Target, a tautomerase from Pseudomonadota: MFKMMDCRVKPGNDNGRSTTSRERRMPEITVSMAEGRTDEQKAGMMRDITQALVKNLGVDADAVVIQINEAPLRHKMKGGKTFVERAAAAKK

Starting design, a 68-residue minibinder: SNYKIVNNAEDAEEGDNVIELKVRFYYSRHDDVLSALLDLLLKTGRPFTIEVFPSEDGTIVELRIKVY

Predicted complex (target, then binder):
Amino acid sequence: MFKMMDCRVKPGNDNGRSTTSRERRMPEITVSMAEGRTDEQKAGMMRDITQALVKNLGVDADAVVIQINEAPLRHKMKGGKTFVERAAAAKK
Amino acid sequence: SNYKIVNNAEDAEEGDNVIELKVRFYYSRHDDVLSALLDLLLKTGRPFTIEVFPSEDGTIVELRIKVY
């Protein structure tokens, strides 16, 4: 990578070039987790991430796109056991 | 992946409640994304790792974050 971070690439100095992929859904965030958290917890997490980016980068909040991908516990596996099986074993 | 940031993850429990984030951004326009998310993650007090993957031509960066 020949272009390192420098002052001329800061916001407002992006050189006003092609807008195709730059402004659509960037920054783009995908969150992957197992099911179990409440809608309020998930929304709060997404708002915290959005606020951090808006506050620190000055990007428009509409530019920050976040998607949560949840897996049902029965659809995740580690070590040959579903997360349902793993949760049951942990309780024992 | 080109490099990895590790914060207290050596003692982190590798459990089923790990949250994984994939963050994509333009390097030239959003160069503060990493530092903004690092600041946020540090304030949580939770162990985490960040792996950084620049695209082939370096225009887009993908972060893969695990929060334990």

The site centered on a target strand, Glu28 to Ala34, which paired with the binder's second strand. Beside it, a target helix presented Ile49, Ala52, Leu53, Asn56 and Leu57 to the binder's helix, while a binder loop reached toward target Lys78 and Phe83. All structures and effects on binding were computational predictions, not measurements. In each round, mutations were made in the best design so far, termed the parent, and judged against it.

Round 1 introduced D16P in the binder loop, where Asp16 had lain against target Phe83 and formed a salt bridge with Arg86. When the mutation was modeled, the complex was stabilized, and this variant became the parent. Pro16 rested on target Leu73 and Phe83 in a shifted pose. Binder Glu13 and Glu14 gained salt bridges to target Lys78 and Lys76, respectively, and Gly15 a backbone hydrogen bond to Lys76, although contacts with target Val31 and Arg37 were lost. The rigid, nonpolar ring probably suited this patch and helped orient the loop.

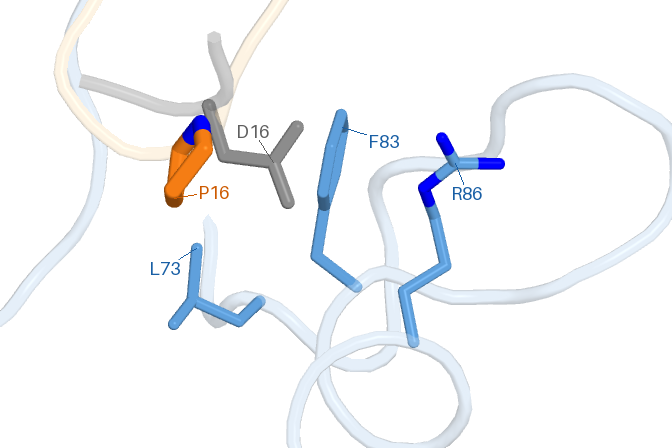
D16P with target Leu73, Phe83 and Arg86; in close-ups, the old side chain is gray, the new one orange and target residues blue. Dashes in these pictures mark polar contacts in a single prediction; the text goes by what most predictions agree on, which may be fewer bonds.

Round 2 tested L37F in the binder helix, where Leu37 had contacted target Leu53. The mutant was expected to bind more avidly than the parent and was carried forward. Phe37 reached both Ile49 and Leu53 of the target, binder Leu21 regained target Val31, and binder Arg29 engaged target Leu57. The larger side chain likely filled this hydrophobic space more completely.

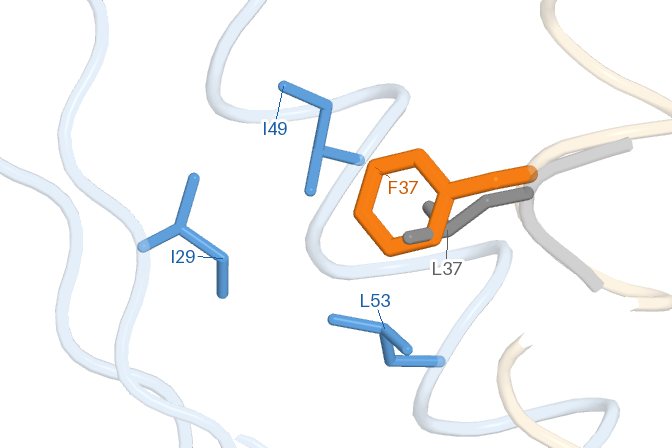
L37F with target Ile29, Ile49 and Leu53.

Round 3 combined E20L+V23I in the pairing strand. Binder Glu20 had shared a backbone hydrogen bond with target Ser32, and Val23 had touched target Ile29. The computed effect on binding was about flat, so the parent was kept. Both contacts persisted, presumably because backbone pairing depended little on the side chain at position 20 and isoleucine closely resembles valine.

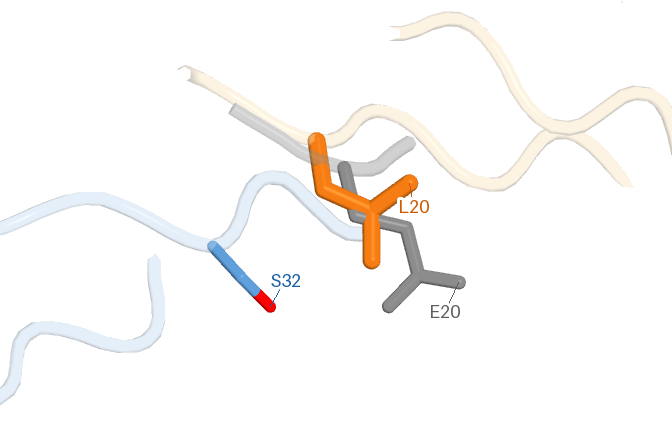
E20L with target Ser32.

Round 4 made R24Y+A36Q. Binder Arg24 had held target Glu28 by both backbone pairing and a salt bridge, while Ala36 had sat against target Ala52 and Asn56. With these mutations applied, predicted binding went down. Tyr24 kept the pairing without the salt bridge, and Gln36 retained only Asn56. Lost charge attraction or crowding between the helices could have been responsible.

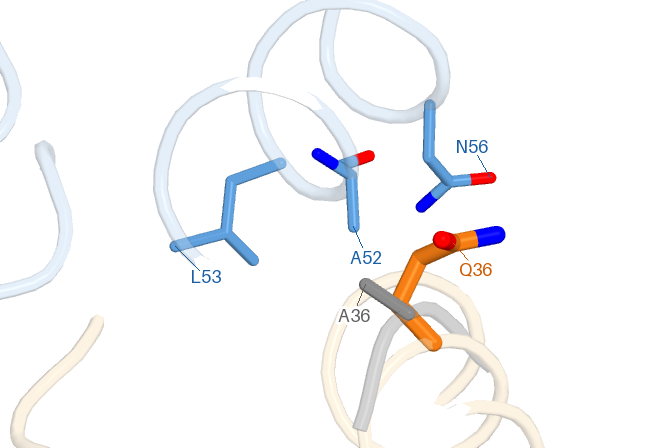
A36Q with target Ala52, Leu53 and Asn56.

Round 5 examined Y26F at the end of the pairing strand, where Tyr26 had touched target Met26 and hydrogen-bonded to the backbone of target Arg24. Modeled binding was essentially preserved, and the parent stayed. Phe26 lost the hydrogen bond but lay against both residues, suggesting that the hydroxyl was dispensable.

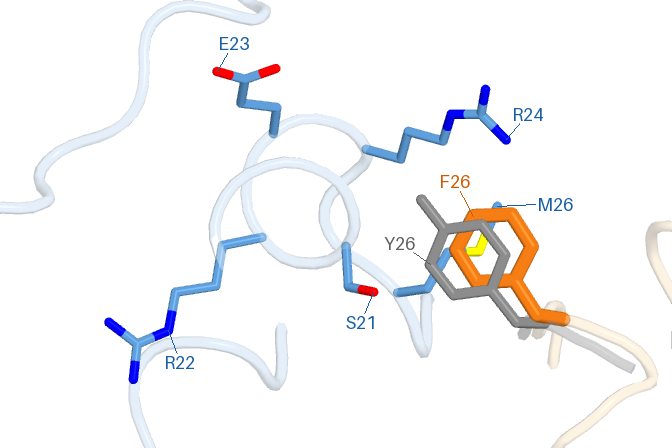
Y26F with target Ser21, Arg22, Glu23, Arg24 and Met26.

Round 6 placed A36N+L40V in the binder helix. Ala36 had contacted target Ala52 and Asn56, and Leu40 target Asp48, Ile49 and Ala52. The predicted verdict was a severely impaired binder. The pose moved, Asn36 only grazed target Met4 and Asn56, and Val40 had no consistent partner. A larger polar residue next to a shortened hydrophobic one may have unseated the helix, though this round could not apportion the loss.

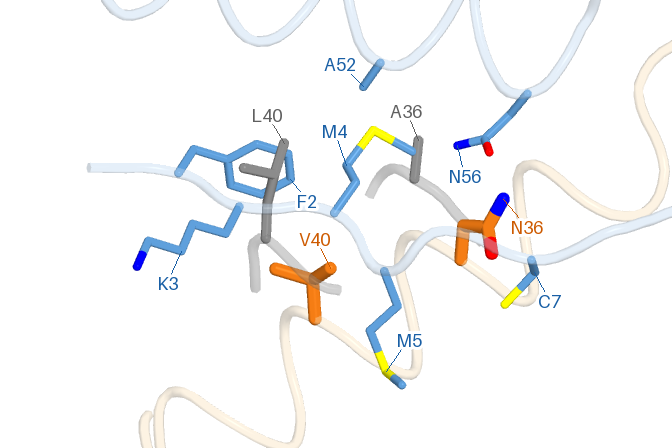
A36N+L40V with target Phe2, Lys3, Met4, Met5, Cys7, Ala52 and Asn56.

Round 7 tested L40K, replacing the same leucine that had spanned target Asp48, Ile49 and Ala52. In the model, the complex was greatly destabilized. Lys40 touched only Ala52, and binder Ala36 and Asp32 lost target Ala52 and Asn56, respectively. A charge was probably costly in this largely nonpolar patch, even with target Asp48 nearby.

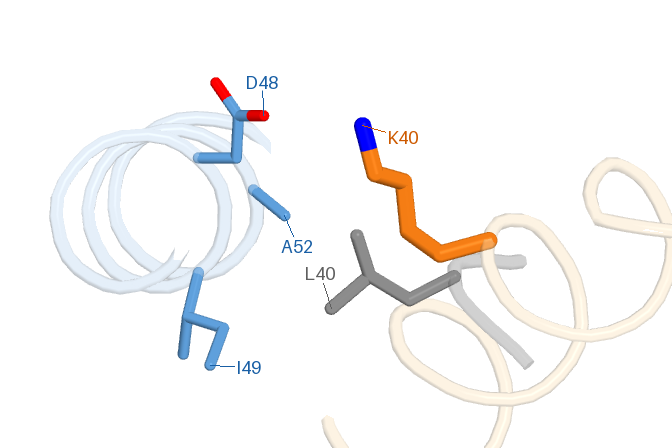
L40K with target Asp48, Ile49 and Ala52.

Round 8 introduced V33F in the binder helix, where Val33 had met target Leu57. The mutant was expected to bind much as the parent did and was not retained. Phe33 extended to target Pro27 and Leu53 as well, but binder Phe25 lost Pro27, and binder Arg29 and Asp32 also gave up packing contacts. The gains and losses may have canceled.

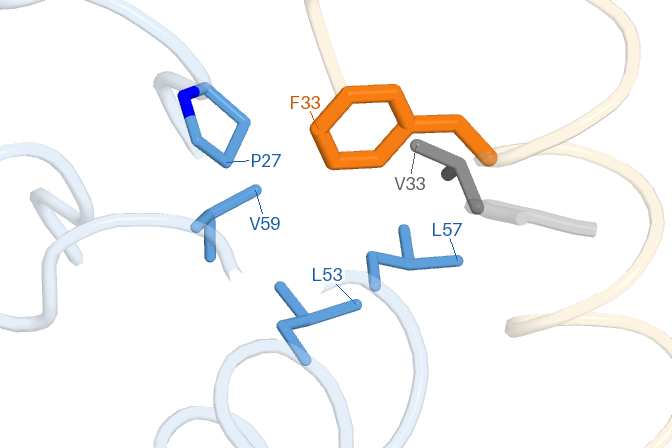
V33F with target Pro27, Leu53, Leu57 and Val59.

Round 9 made R46N in a binder loop, where Arg46 had been close to the similarly charged target Arg37. The computed outcome was roughly neutral for binding, leaving the parent in place. Asn46 made no lasting target contact. Any repulsion it relieved was presumably weak.

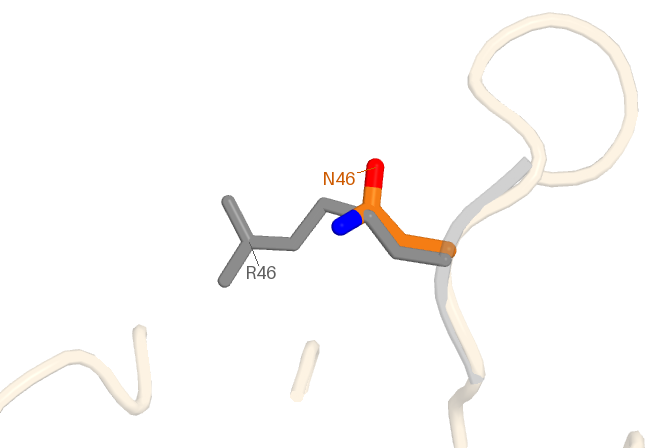
R46N, with the old binder laid onto the new pose and no target residue near enough to draw.

Round 10 applied L40V alone, shortening the binder side chain that had rested on target Asp48, Ile49 and Ala52. Predicted binding stayed about level, and Leu40 was kept. Val40 still reached Ile49, and binder Asp39 gained a hydrogen bond to target Asn56. A smaller hydrophobic residue thus seemed adequate, which pointed to A36N, alone or in combination with L40V, as the trouble in round 6.

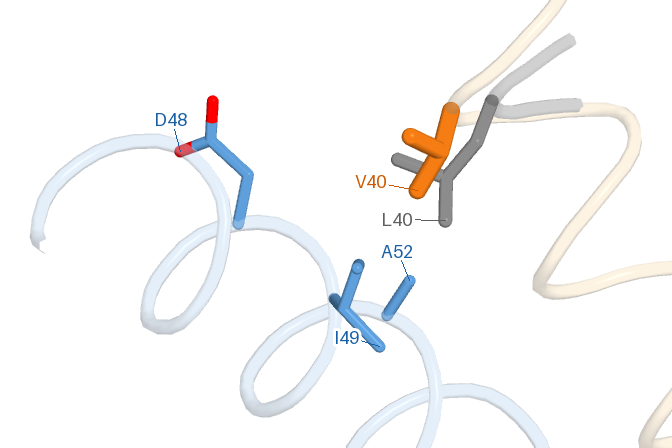
L40V with target Asp48, Ile49 and Ala52.

Round 11 combined R29D+T59S. Arg29, at the start of the binder helix, had touched target Leu57 and hydrogen-bonded to its backbone; binder Thr59, in a loop, had no regular target contact. Modeled binding was enhanced, and both mutations entered the parent. Asp29 stayed against Leu57 without the hydrogen bond, Ser59 remained unengaged, and binder Ile60 gained target Met26. Aspartate often stabilizes the first turn of a helix, but the contacts gave no clear explanation, and neither mutation was tested alone.

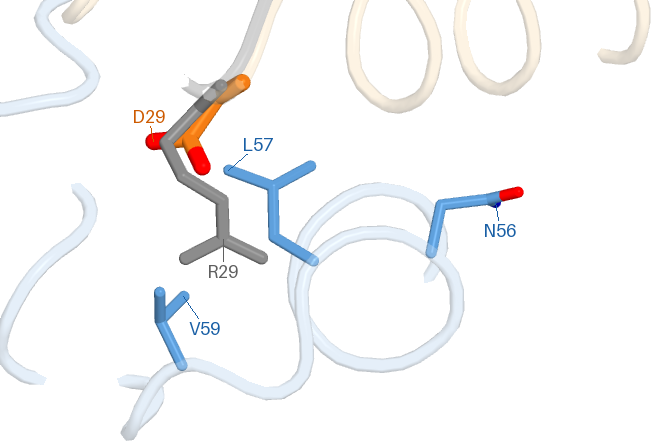
R29D with target Asn56, Leu57 and Val59.

Round 12 tested P16M+D32L. In the binder loop, Pro16 had lain on target Leu73 and Phe83; in the helix, Asp32 had touched target Asn56 and Leu57. The variant was predicted to be a poorer binder. Met16 kept both partners, but Leu32 lost Asn56, and binder Gly15 lost its hydrogen bond to target Lys76. A more flexible loop, a poorer helix fit or both might have contributed.

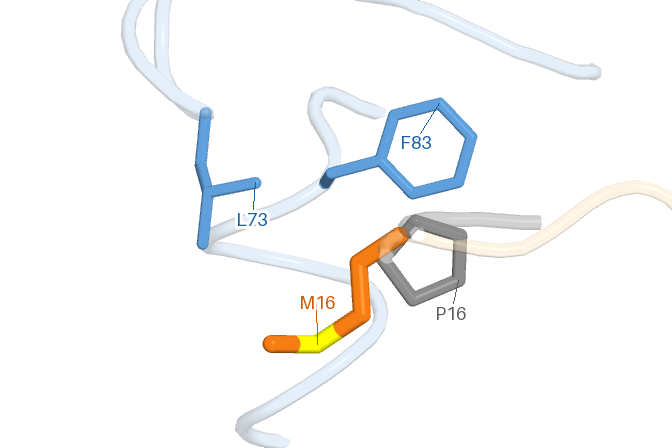
P16M with target Leu73 and Phe83.

Round 13 reversed a charge with E20K, where binder Glu20 had paired with the backbone of target Ser32. The modeled stability of the complex was largely unaffected, and the parent was retained. Lys20 maintained the pairing, although target Lys76 lost its salt bridge to binder Glu14 and its hydrogen bond to Gly15. Position 20 again appeared to act mainly through its backbone.

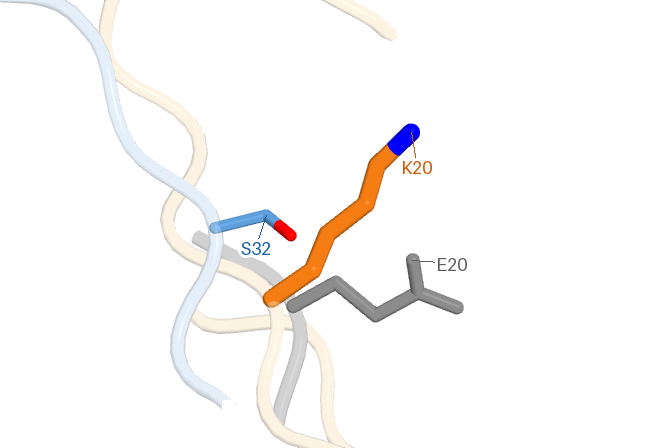
E20K with target Ser32.

Round 14 introduced N17L in the binder loop, where Asn17 had only brushed target Val9. The mutant was expected to bind less avidly than the parent. Leu17 made marginal contact with target Phe83, while binder Glu13 and Glu14 lost their salt bridges, and Glu14 its backbone hydrogen bond to target Lys78. Asparagine may have supported the loop shape that presented these glutamates.

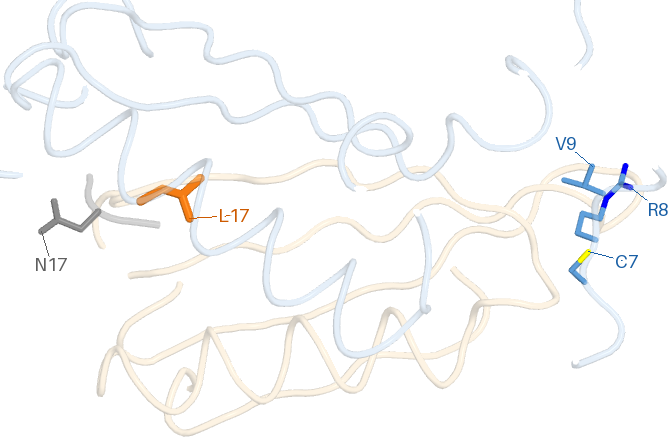
N17L with target Cys7, Arg8 and Val9.

Round 15 made E14L+D29G. Binder Glu14 had lain against target Lys76 and Lys78, with a salt bridge to the former and a backbone hydrogen bond to the latter; Asp29 had touched target Leu57. The computed outcome was strongly negative for binding. In an altered pose, Leu14 kept only the backbone bond, and Gly29 had no stable contact. Lost charge pairing and a helix loosened by glycine were both plausible causes.

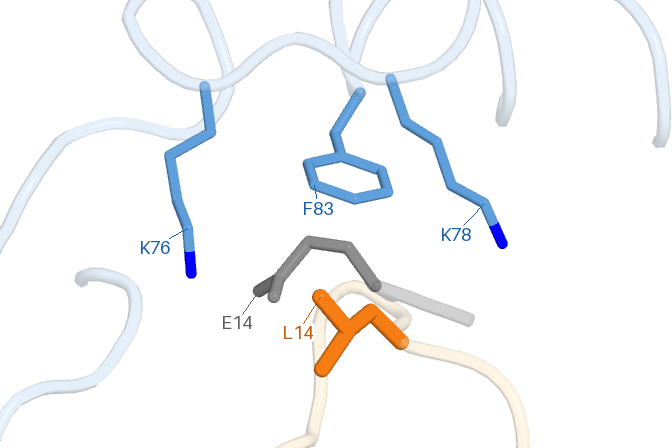
E14L with target Lys76, Lys78 and Phe83.

Round 16 examined N17I, again replacing the loop asparagine that had skimmed target Val9. With this mutation, predicted binding fell. Ile17 found no consistent partner, the binder moved, and its loop lost the salt bridges to both target lysines and the Gly15 hydrogen bond. As with leucine, a branched hydrophobic residue probably disturbed the loop's conformation.

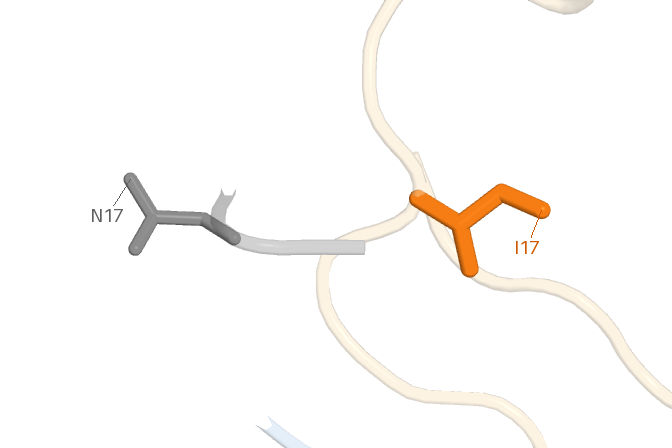
N17I, with the old binder superimposed on the new pose and no target residue close enough to show.

Round 17 placed K22R+V23E in the pairing strand. Binder Lys22 had shared a backbone hydrogen bond with target Thr30, and Val23 had rested on target Ile29. Modeled binding was sharply diminished. Both contacts survived, but the pose changed: binder Arg24 lost its pairing with target Glu28, Tyr26 left target Met26, and Glu14 lost its hydrogen bond to target Lys78. A carboxylate against nonpolar Ile29 seemed the likelier cause, although the mutations were not separated.

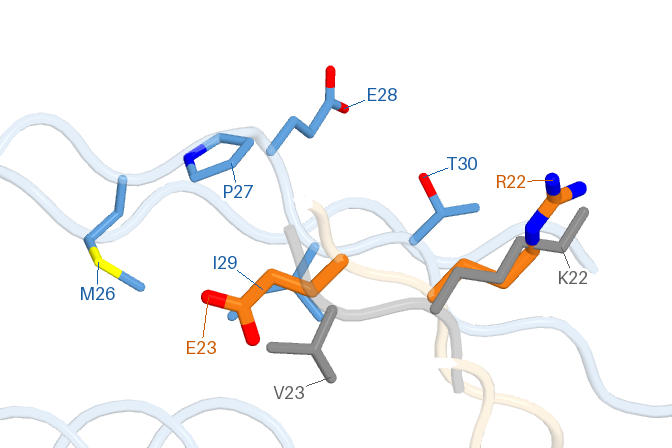
K22R+V23E with target Met26, Pro27, Glu28, Ile29 and Thr30.

The best design overall was the round 11 variant, carrying D16P+R29D+L37F+T59S. It was predicted to bind far better than the starting design, and its interface was modeled with confidence.

Final sequence: SNYKIVNNAEDAEEGPNVIELKVRFYYSDHDDVLSAFLDLLLKTGRPFTIEVFPSEDGSIVELRIKVY

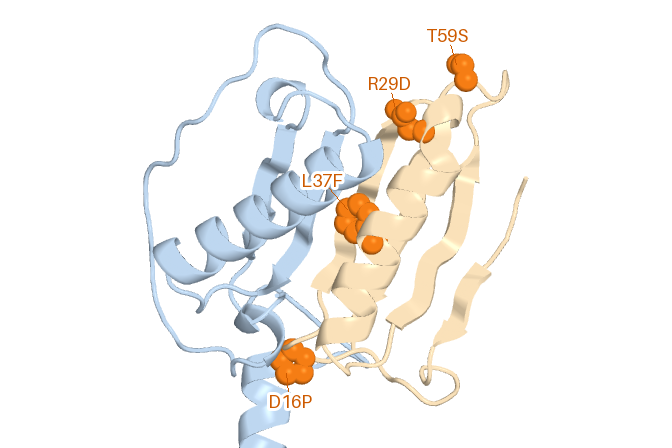
The whole final complex, with the target pale blue, the binder pale orange and side chains that differ from the start as orange spheres.

Taken together, the predictions favored a binder strand paired through positions 20, 22 and 24 with target Ser32, Thr30 and Glu28. Position 20 accepted acidic, basic or hydrophobic side chains, position 23 valine or isoleucine against target Ile29, and position 26 either tyrosine or phenylalanine. On the binder helix, they favored phenylalanine at 37 against target Ile49 and Leu53, hydrophobic residues at 33 and 40, and probably a small residue at 36; aspartate at 29 was supported only together with serine at 59. In the loop, they favored proline at 16 against target Leu73 and Phe83, asparagine at 17, and probably acidic residues at 13 and 14 facing the target lysines. They argued against lysine at 40 and branched hydrophobic residues at 17. Less certainly, since the evidence came from paired mutations, they also disfavored a charge at 23, larger polar residues at 36, glycine at 29, and removal of the charged side chains at 14, 24 and 32.